The target is an integrase, or possibly a single domain of one. The site is a mostly helical surface bordered by loops, and the binder is a 122-residue nanobody.

Target sequence: MAKSKMFLGHKNKTQWNVSLWINNDESLYRLAQDFIAANTNRNDAARHMMLFLEQTGQDKTPDGFKYSTTAIRAAMVGM

Starting nanobody: QVQLQESGGGLVQPGGSLRLSCAASGYTVDYYMLNWVRQAPGEGREWVSGIYNSSGTTYYADSVKGRFTIARDNVKNTLYLLMDSLKSDDTAVYYCARTDIIRELNGLVQYWGQGTQVTVSS

Co-folded model of the target and the binder:
């Protein structure tokens, strides 16, 4: 039986791409850190960041992968 | 009662400069961001730049980095966007937006101005 594959150390391509952009784009990295500082836990920080990106027309990474709270939260680990 | 009013738009030649202003009034909260968002005809909204109230950290879309500067005058409660090296692609209605982060309600509230037109044409 084939195992579920990890994509470059991530659960799927979306989490890989979202983490790539958030951790390597200066504006997204600083934005994520400010949402973490403004919230009491990572779940809320990620949800608020996702809503902000969606409401301002930034709902996809430059590579076309859709942001989600789950993907943003995964990218915030270690921040 | 939060009100945002943009001004300073106009017609400018490629390579020119403009300064947009956003006068803000109404109540404040502990955590909020101020943003510029633009919309060209027939297109969706594009985030341009933002500033976080507590850290003062500024953020820029890649398309405007090095050309635009966001700044805030806390005394006048006014947000600015200094636009240099303008291109035809910068033609849009520019909106001032405020995003409030309300920890007690675990919520996000957003306010928008009416917009100011910037036209870059030779």
């Amino acid at each position: 039986m084939a195992k579920s594959k990890m994509f470059l150390g991530h659960k799927n391509k979306t989490q890989w791409n979202v983490s790539l952009w958030i951790n390597n784009d200066e504006s997204l990295y600083r934005l994520a850190q400010d949402f973490i500082a403004a919230n009491t836990n990572r779940n809320d920080a990620a949800r608020h960041m996702m809503l902000f990106l969606e409401q301002t027309g930034q709902d996809k990474t430059p590579d076309g992968f859709k942001y989600s709270t789950t993907a943003i939260r995964a990218a915030m680990v270690g921040m | 009662q939060v009100q945002l009013q943009e001004s300073g738009g106009g017609l400018v030649q490629p390579g020119g400069s403009l300064r947009l202003s956003c006068a803000a009034s109404g109540y404040t909260v502990d955590y909020y961001m101020l943003n510029w968002v633009r919309q060209a005809p027939g297109e969706g909204r594009e985030w341009v730049s933002g500033i976080y109230n507590s850290s003062g950290t500024t953020y820029y879309a890649d398309s405007v980095k090095g050309r635009f500067t966001i700044a805030r005058d806390n005394v006048k409660n006014t947000l600015y966007l200094l636009m240099d090296s303008l291109k035809s692609d910068d033609t849009a209605v520019y909106y001032c937006a405020r995003t409030d982060i309300i920890r007690e309600l675990n919520g996000l509230v957003q306010y928008w101005g009416q917009g100011t037109q910037v036209t870059v044409s030779s």

All structures and binding effects here are computed rather than measured, and may be mistaken. Numbering runs sequentially along each chain, without an antibody scheme. Each round edits the reference, the best nanobody so far.

Round 1 makes M33->D in CDR1 and L108->W in CDR3. The starting nanobody has no reliable pose, so what these residues touch is unknown. The model returns impaired binding, and the edits are dropped. The variant's placement is also uncertain, leaving no contacts to explain the result.

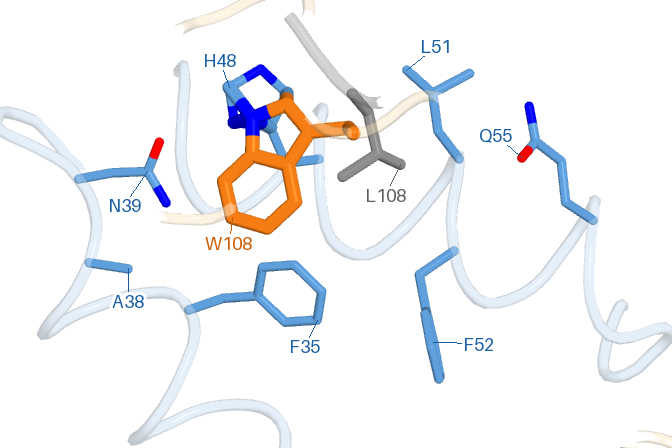
L108->W near target F35, H48 and F52, with the old side chain gray, the new one orange and target residues blue. The close-ups each come from a single predicted structure, whose polar contacts are dashed; the text counts only contacts that most of the models share.

Round 2 pairs M33->D with G107->D in CDR3, again with no known contacts to start from. The changes decrease predicted affinity, so the reference stays. The pose remains unresolved. Both variants carry D33, hinting that charge is unwelcome there, though neither isolates it.

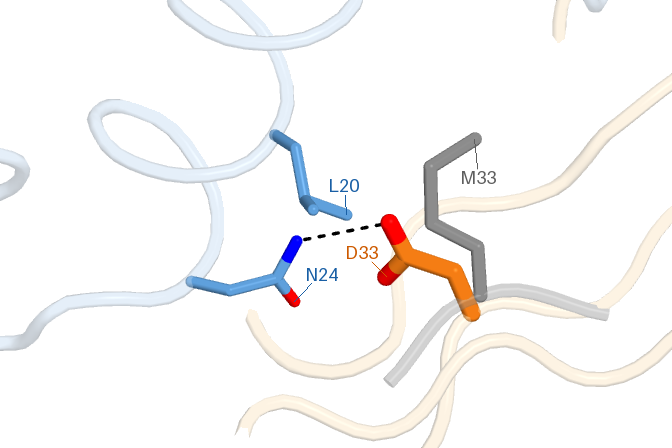
M33->D near target L20 and N24, with the old binder laid onto the new pose.

Round 3 edits the same methionine alone, M33->I. Under this edit, predicted binding is better, and the variant becomes the reference. A credible pose appears, with binder I33 against target F35 and F52. A branched hydrocarbon, less flexible than methionine, probably sits well on these aromatic rings.

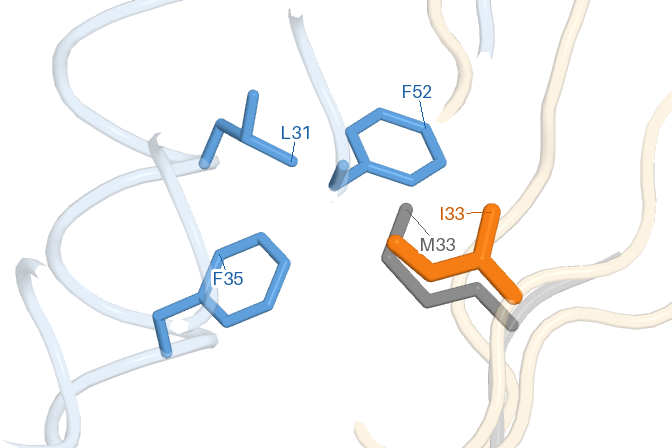
M33->I beside target L31, F35 and F52.

Round 4 makes Y31->F in CDR1, where tyrosine rests on target A38, and T57->N in CDR2, where threonine meets target R30. Modelled in the complex, the variant seems a far stronger binder, and both edits are kept. Binder F31 stays on target A38. Binder N57 retains its contact and adds a hydrogen bond to target D34, while binder T58 gains a backbone hydrogen bond with target R30. The amide's bond to the carboxylate plausibly contributes, but the edits cannot be separated.

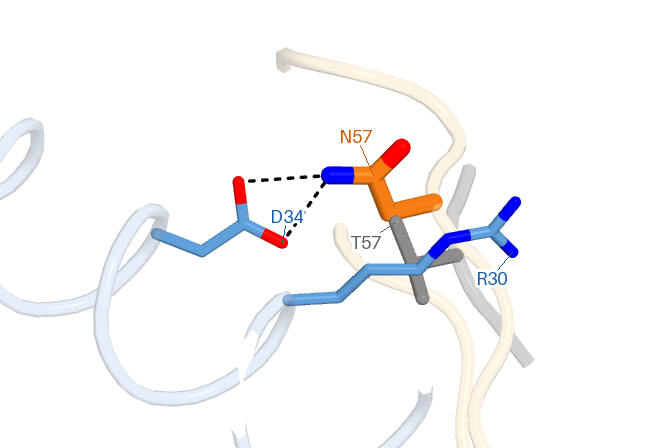
T57->N beside target R30 and D34.

Round 5 combines Y52->F and T58->I in CDR2 with I102->P in CDR3. The old residues respectively lie against target D34, make the backbone bond with target R30 and graze target H48. The model gives improved binding, making this the reference. Binder F52 spreads over target L31, D34 and F35, while binder I58 and P102 make only faint contact. Binder Y59 gains hydrogen bonds to the target backbone at R30 and L31, although some packing elsewhere is lost. Shedding the hydroxyl may let the ring at 52 settle against nonpolar neighbours.

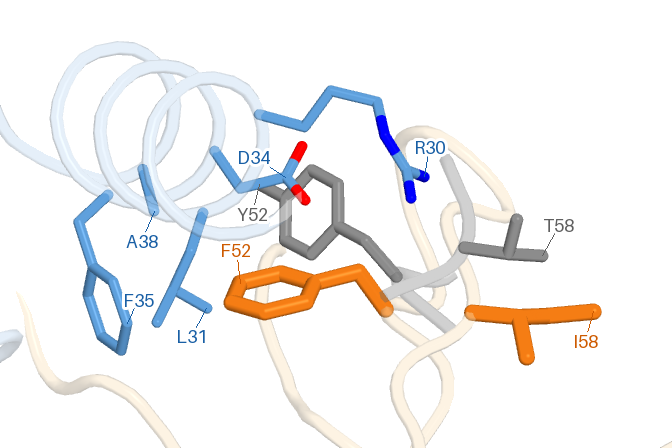
Y52->F and T58->I among target R30, L31, D34 and F35.

Round 6 makes N35->Q at a CDR1 position that just brushes target F52. This change sharply decreases predicted affinity and is discarded. Glutamine brushes the same ring, and binder Y59 gains contact with target S27. The contacts do not explain why one extra methylene costs so much.

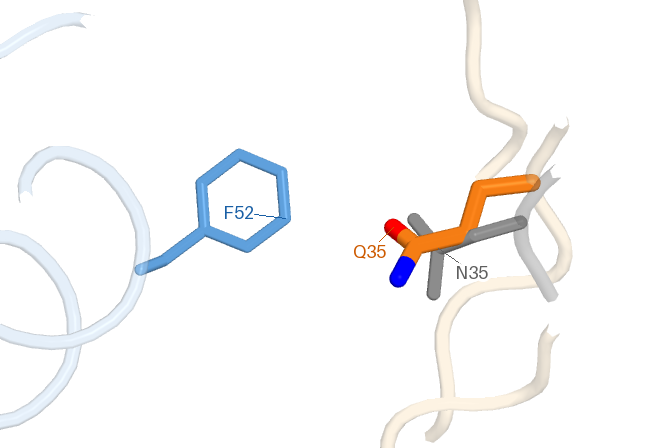
N35->Q beside target F52.

Round 7 tries N35->Y, Y59->M and L105->H. Binder N35 skims target F52, Y59 in CDR2 hydrogen-bonds to target R30, L31 and D34, and L105 in CDR3 has a backbone hydrogen bond with target H48. Under these edits, predicted binding is essentially unaffected, and the reference stands. Binder Y35 presses on target F52 and T56, M59 keeps only packing with target L31, and H105 loses the bond. New aromatic packing may offset the lost hydrogen bonds: a neutral result can hide opposing effects.

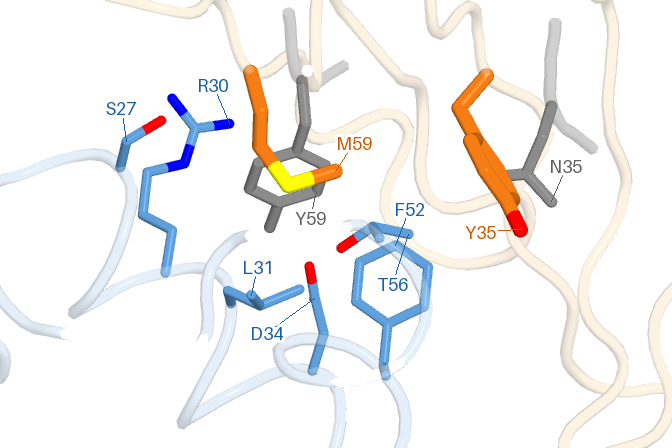
Y59->M and N35->Y with target R30, L31, D34, F52 and T56.

Round 8 introduces F31->R, S55->D and N106->E. Binder F31 covers target A37 and A38, S55 in CDR2 hydrogen-bonds to target D34, and N106 in CDR3 leans on target R47. The modelled variant looks a far weaker binder and is set aside. Binder R31 keeps only target A38, E106 makes a backbone hydrogen bond with target H48, and D55 has no lasting contact. Binder F52 also leaves target L31 and F35. Repulsion between the new aspartate and target D34 is one likely cause.

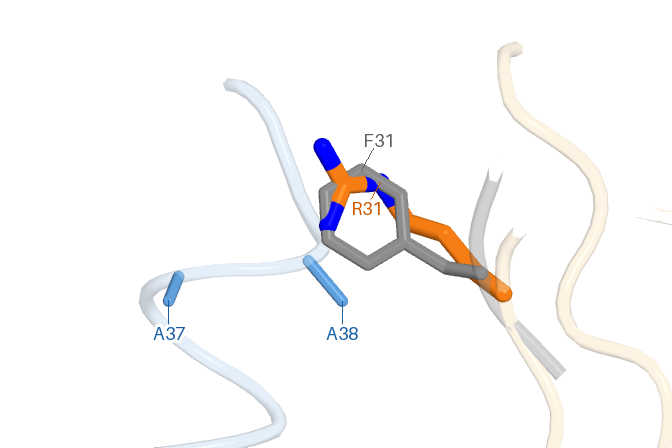
F31->R beside target A37 and A38.

Round 9 makes R103->H in CDR3, where arginine only just reaches target A38 and T40. The model reports roughly unaltered binding, so arginine stays. Histidine grazes target T40 alone, suggesting that this peripheral position contributes little with either residue.

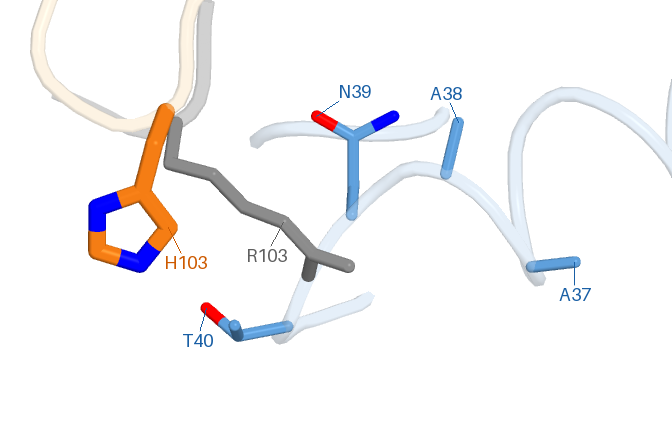
R103->H near target A37, A38, N39 and T40.

Round 10 makes F52->L, P102->L and L105->I. Binder F52 spans target L31, D34 and F35, while P102 grazes target H48 and L105 has its backbone bond there. Together the changes greatly decrease computed affinity, and none is kept. Binder L52 reaches only target D34, and both edited CDR3 residues lose steady contact. Leucine probably cannot cover the helix as a flat ring does, though the loosened CDR3 may matter too.

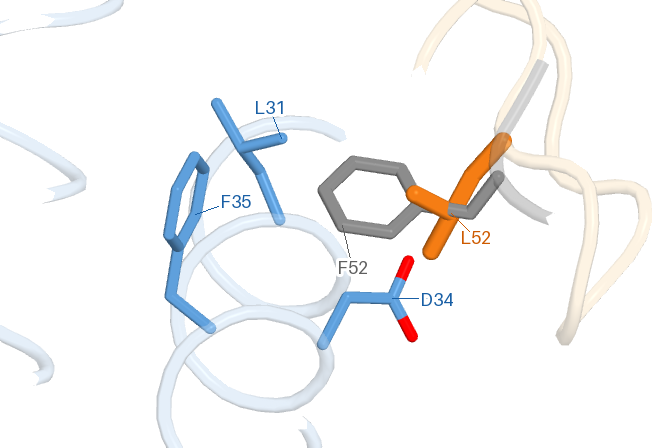
F52->L beside target L31, D34 and F35.

Round 11 combines N57->Y, I58->L and I101->T. Binder N57 hydrogen-bonds to target D34, I58 skims target R30, and I101 in CDR3 nestles against target F35, A38 and H48. With these edits, predicted binding is far worse, and the reference holds. Binder Y57 lies on target E26 and R30 instead, L58 disengages, and T101 retains only target F35. Losing both the bond to the aspartate and nonpolar coverage could account for the drop.

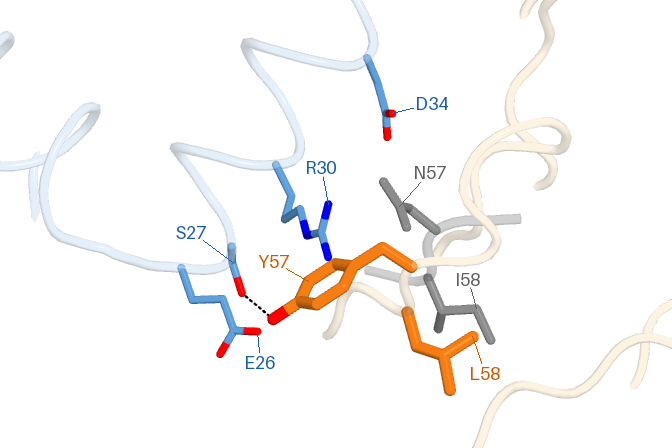
N57->Y and I58->L near target E26, S27, R30 and D34.

Round 12 makes F31->W, F52->T and, in CDR3, Q110->N. Binder F31 sits on target A37 and A38, binder F52 on target L31, D34 and F35, and Q110 lightly meets target Q55. The model returns severely impaired binding, so all are dropped. Binder W31 keeps both alanines, and N110 hydrogen-bonds to target Q55. Binder T52 hydrogen-bonds to target D34 but abandons target L31 and F35, and binder Y59 loses its bond to target R30. The new hydrogen bonds apparently cannot repay what is lost around the missing ring.

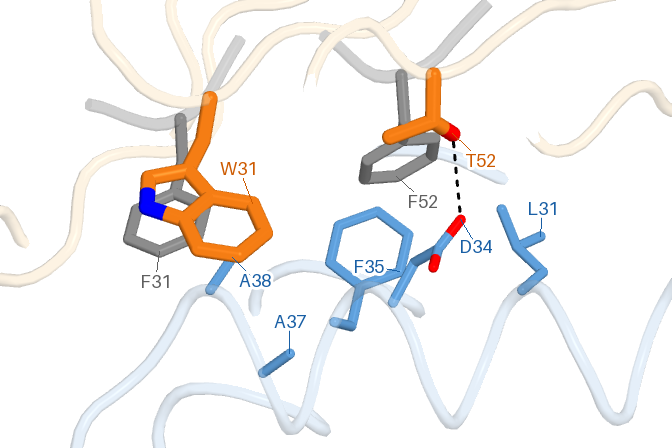
F31->W and F52->T among target L31, D34, F35, A37 and A38.

Round 13 applies S55->T, N57->R and Y59->W to CDR2 residues that each hydrogen-bond to target D34. The changes lower expected affinity steeply and are rejected. Binder T55 hardly reaches that aspartate, and W59 merely packs against target L31. Binder R57 forms a salt bridge with target D34 but comes close to the positive target R30. Neutral donors seem better suited to an acid with a basic neighbour.

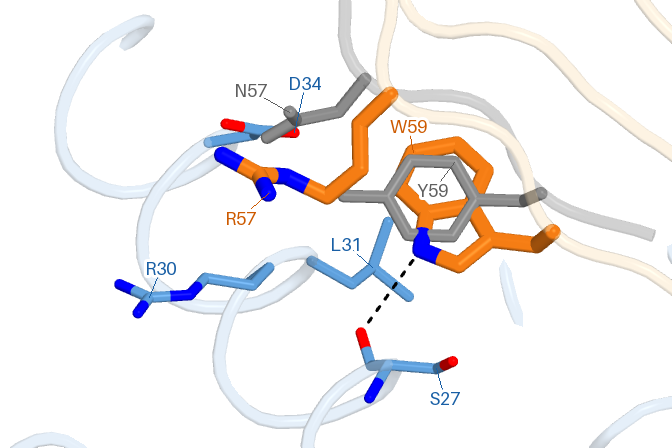
Y59->W and N57->R near target S27, R30, L31 and D34.

Round 14 makes F31->I, P102->I and G107->T. Binder F31 covers target A37 and A38, P102 grazes target H48, and G107 grazes target H48 and L51. Under these edits, predicted binding is better, and the variant becomes the reference. Binder I31 keeps target A38, I102 has no stable contact, and T107 skims target H48. Elsewhere, binder I33, N35 and framework V37 gain packing on target F35, F52 and T56 respectively, while binder W47 and I101 lose some. The benefit may come from a resettled interface, since the edited residues gain no contacts themselves.

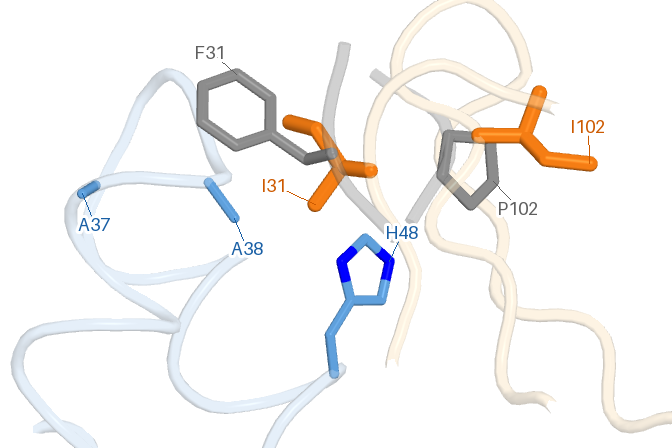
F31->I and P102->I with target A37, A38 and H48.

Round 15 tries F52->L with T99->R and N106->D in CDR3. Binder F52 now covers target L31, D34, F35 and A38, T99 rests on target F52, and N106 hydrogen-bonds to target D44 and R47. Modelled with the target, the variant appears a much weaker binder and is not kept. No dependable pose remains, so any reason is tentative. The edits remove a ring and could place a charge against target F52 and an acid beside target D44.

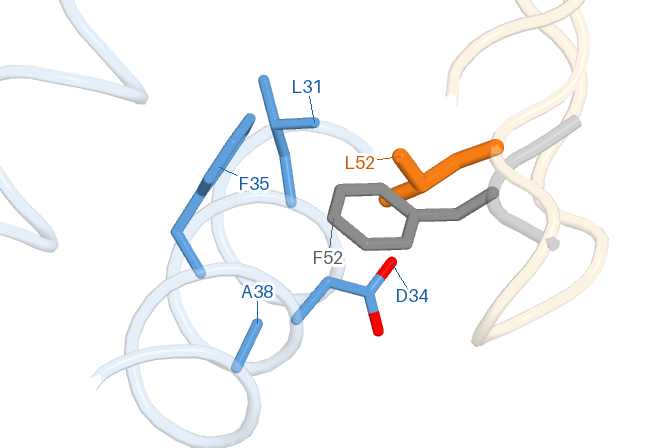
F52->L near target L31, D34, F35 and A38.

Round 16 pairs I33->V with N57->Y. Binder I33 touches target F35 and F52, and N57 hydrogen-bonds to target D34. The model gives heavily impaired binding, and the reference stays. The pose shifts: binder V33 keeps only target F52, while Y57 lies against target S27 and L31 and hydrogen-bonds to target Q58. Binder V37 loses its packing on target T56, and W47 its backbone bond there. Both variants with Y57 lose that position's bond to target D34 and fare badly, suggesting that it matters, though neither tests the edit alone.

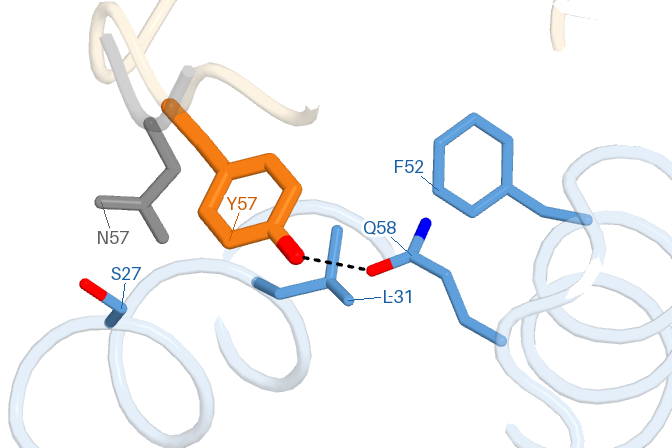
N57->Y near target S27, L31, F52 and Q58, with the old binder laid onto the new pose.

The best design overall is the round 14 variant, which has a confidently modelled interface and is predicted to bind far better than the start. Its net edits are Y31->I, M33->I, Y52->F, T57->N, T58->I and G107->T.

Final nanobody: QVQLQESGGGLVQPGGSLRLSCAASGYTVDIYILNWVRQAPGEGREWVSGIFNSSGNIYYADSVKGRFTIARDNVKNTLYLLMDSLKSDDTAVYYCARTDIIRELNTLVQYWGQGTQVTVSS

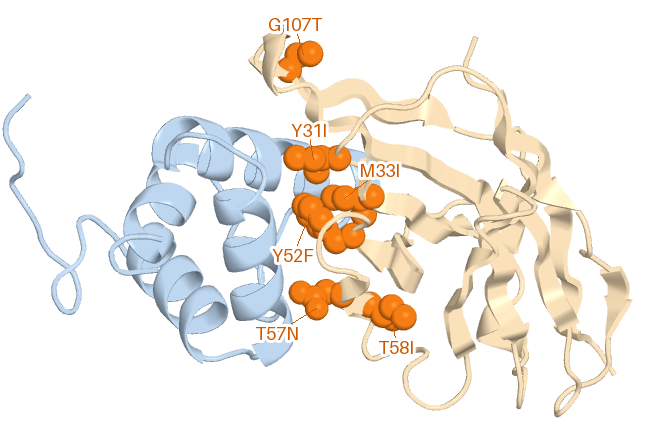
The whole final complex, with the target pale blue, the binder pale orange and side chains that differ from the start as orange spheres.

The predictions favor nonpolar side chains over target L31, F35, A38 and F52. On the binder, that means isoleucine at 33, the only gain traced to a single edit, together with phenylalanine at 52 and hydrophobic residues at 31 and 101. Around target D34, they favor neutral hydrogen-bond donors: binder S55, N57 and Y59, the last also bonding to the target backbone. Binder N106 bonds to target D44 and R47, binder T99 and L108 help cover target F52, and framework V37 and W47 hold target T56.

The predictions argue against glutamine at binder position 35, while tolerating histidine at 103. On the weaker evidence of combined edits, they also favor avoiding acids at binder positions 33, 55 and 106, bulky residues at 57, and smaller, non-aromatic replacements for the binder's ring at 52.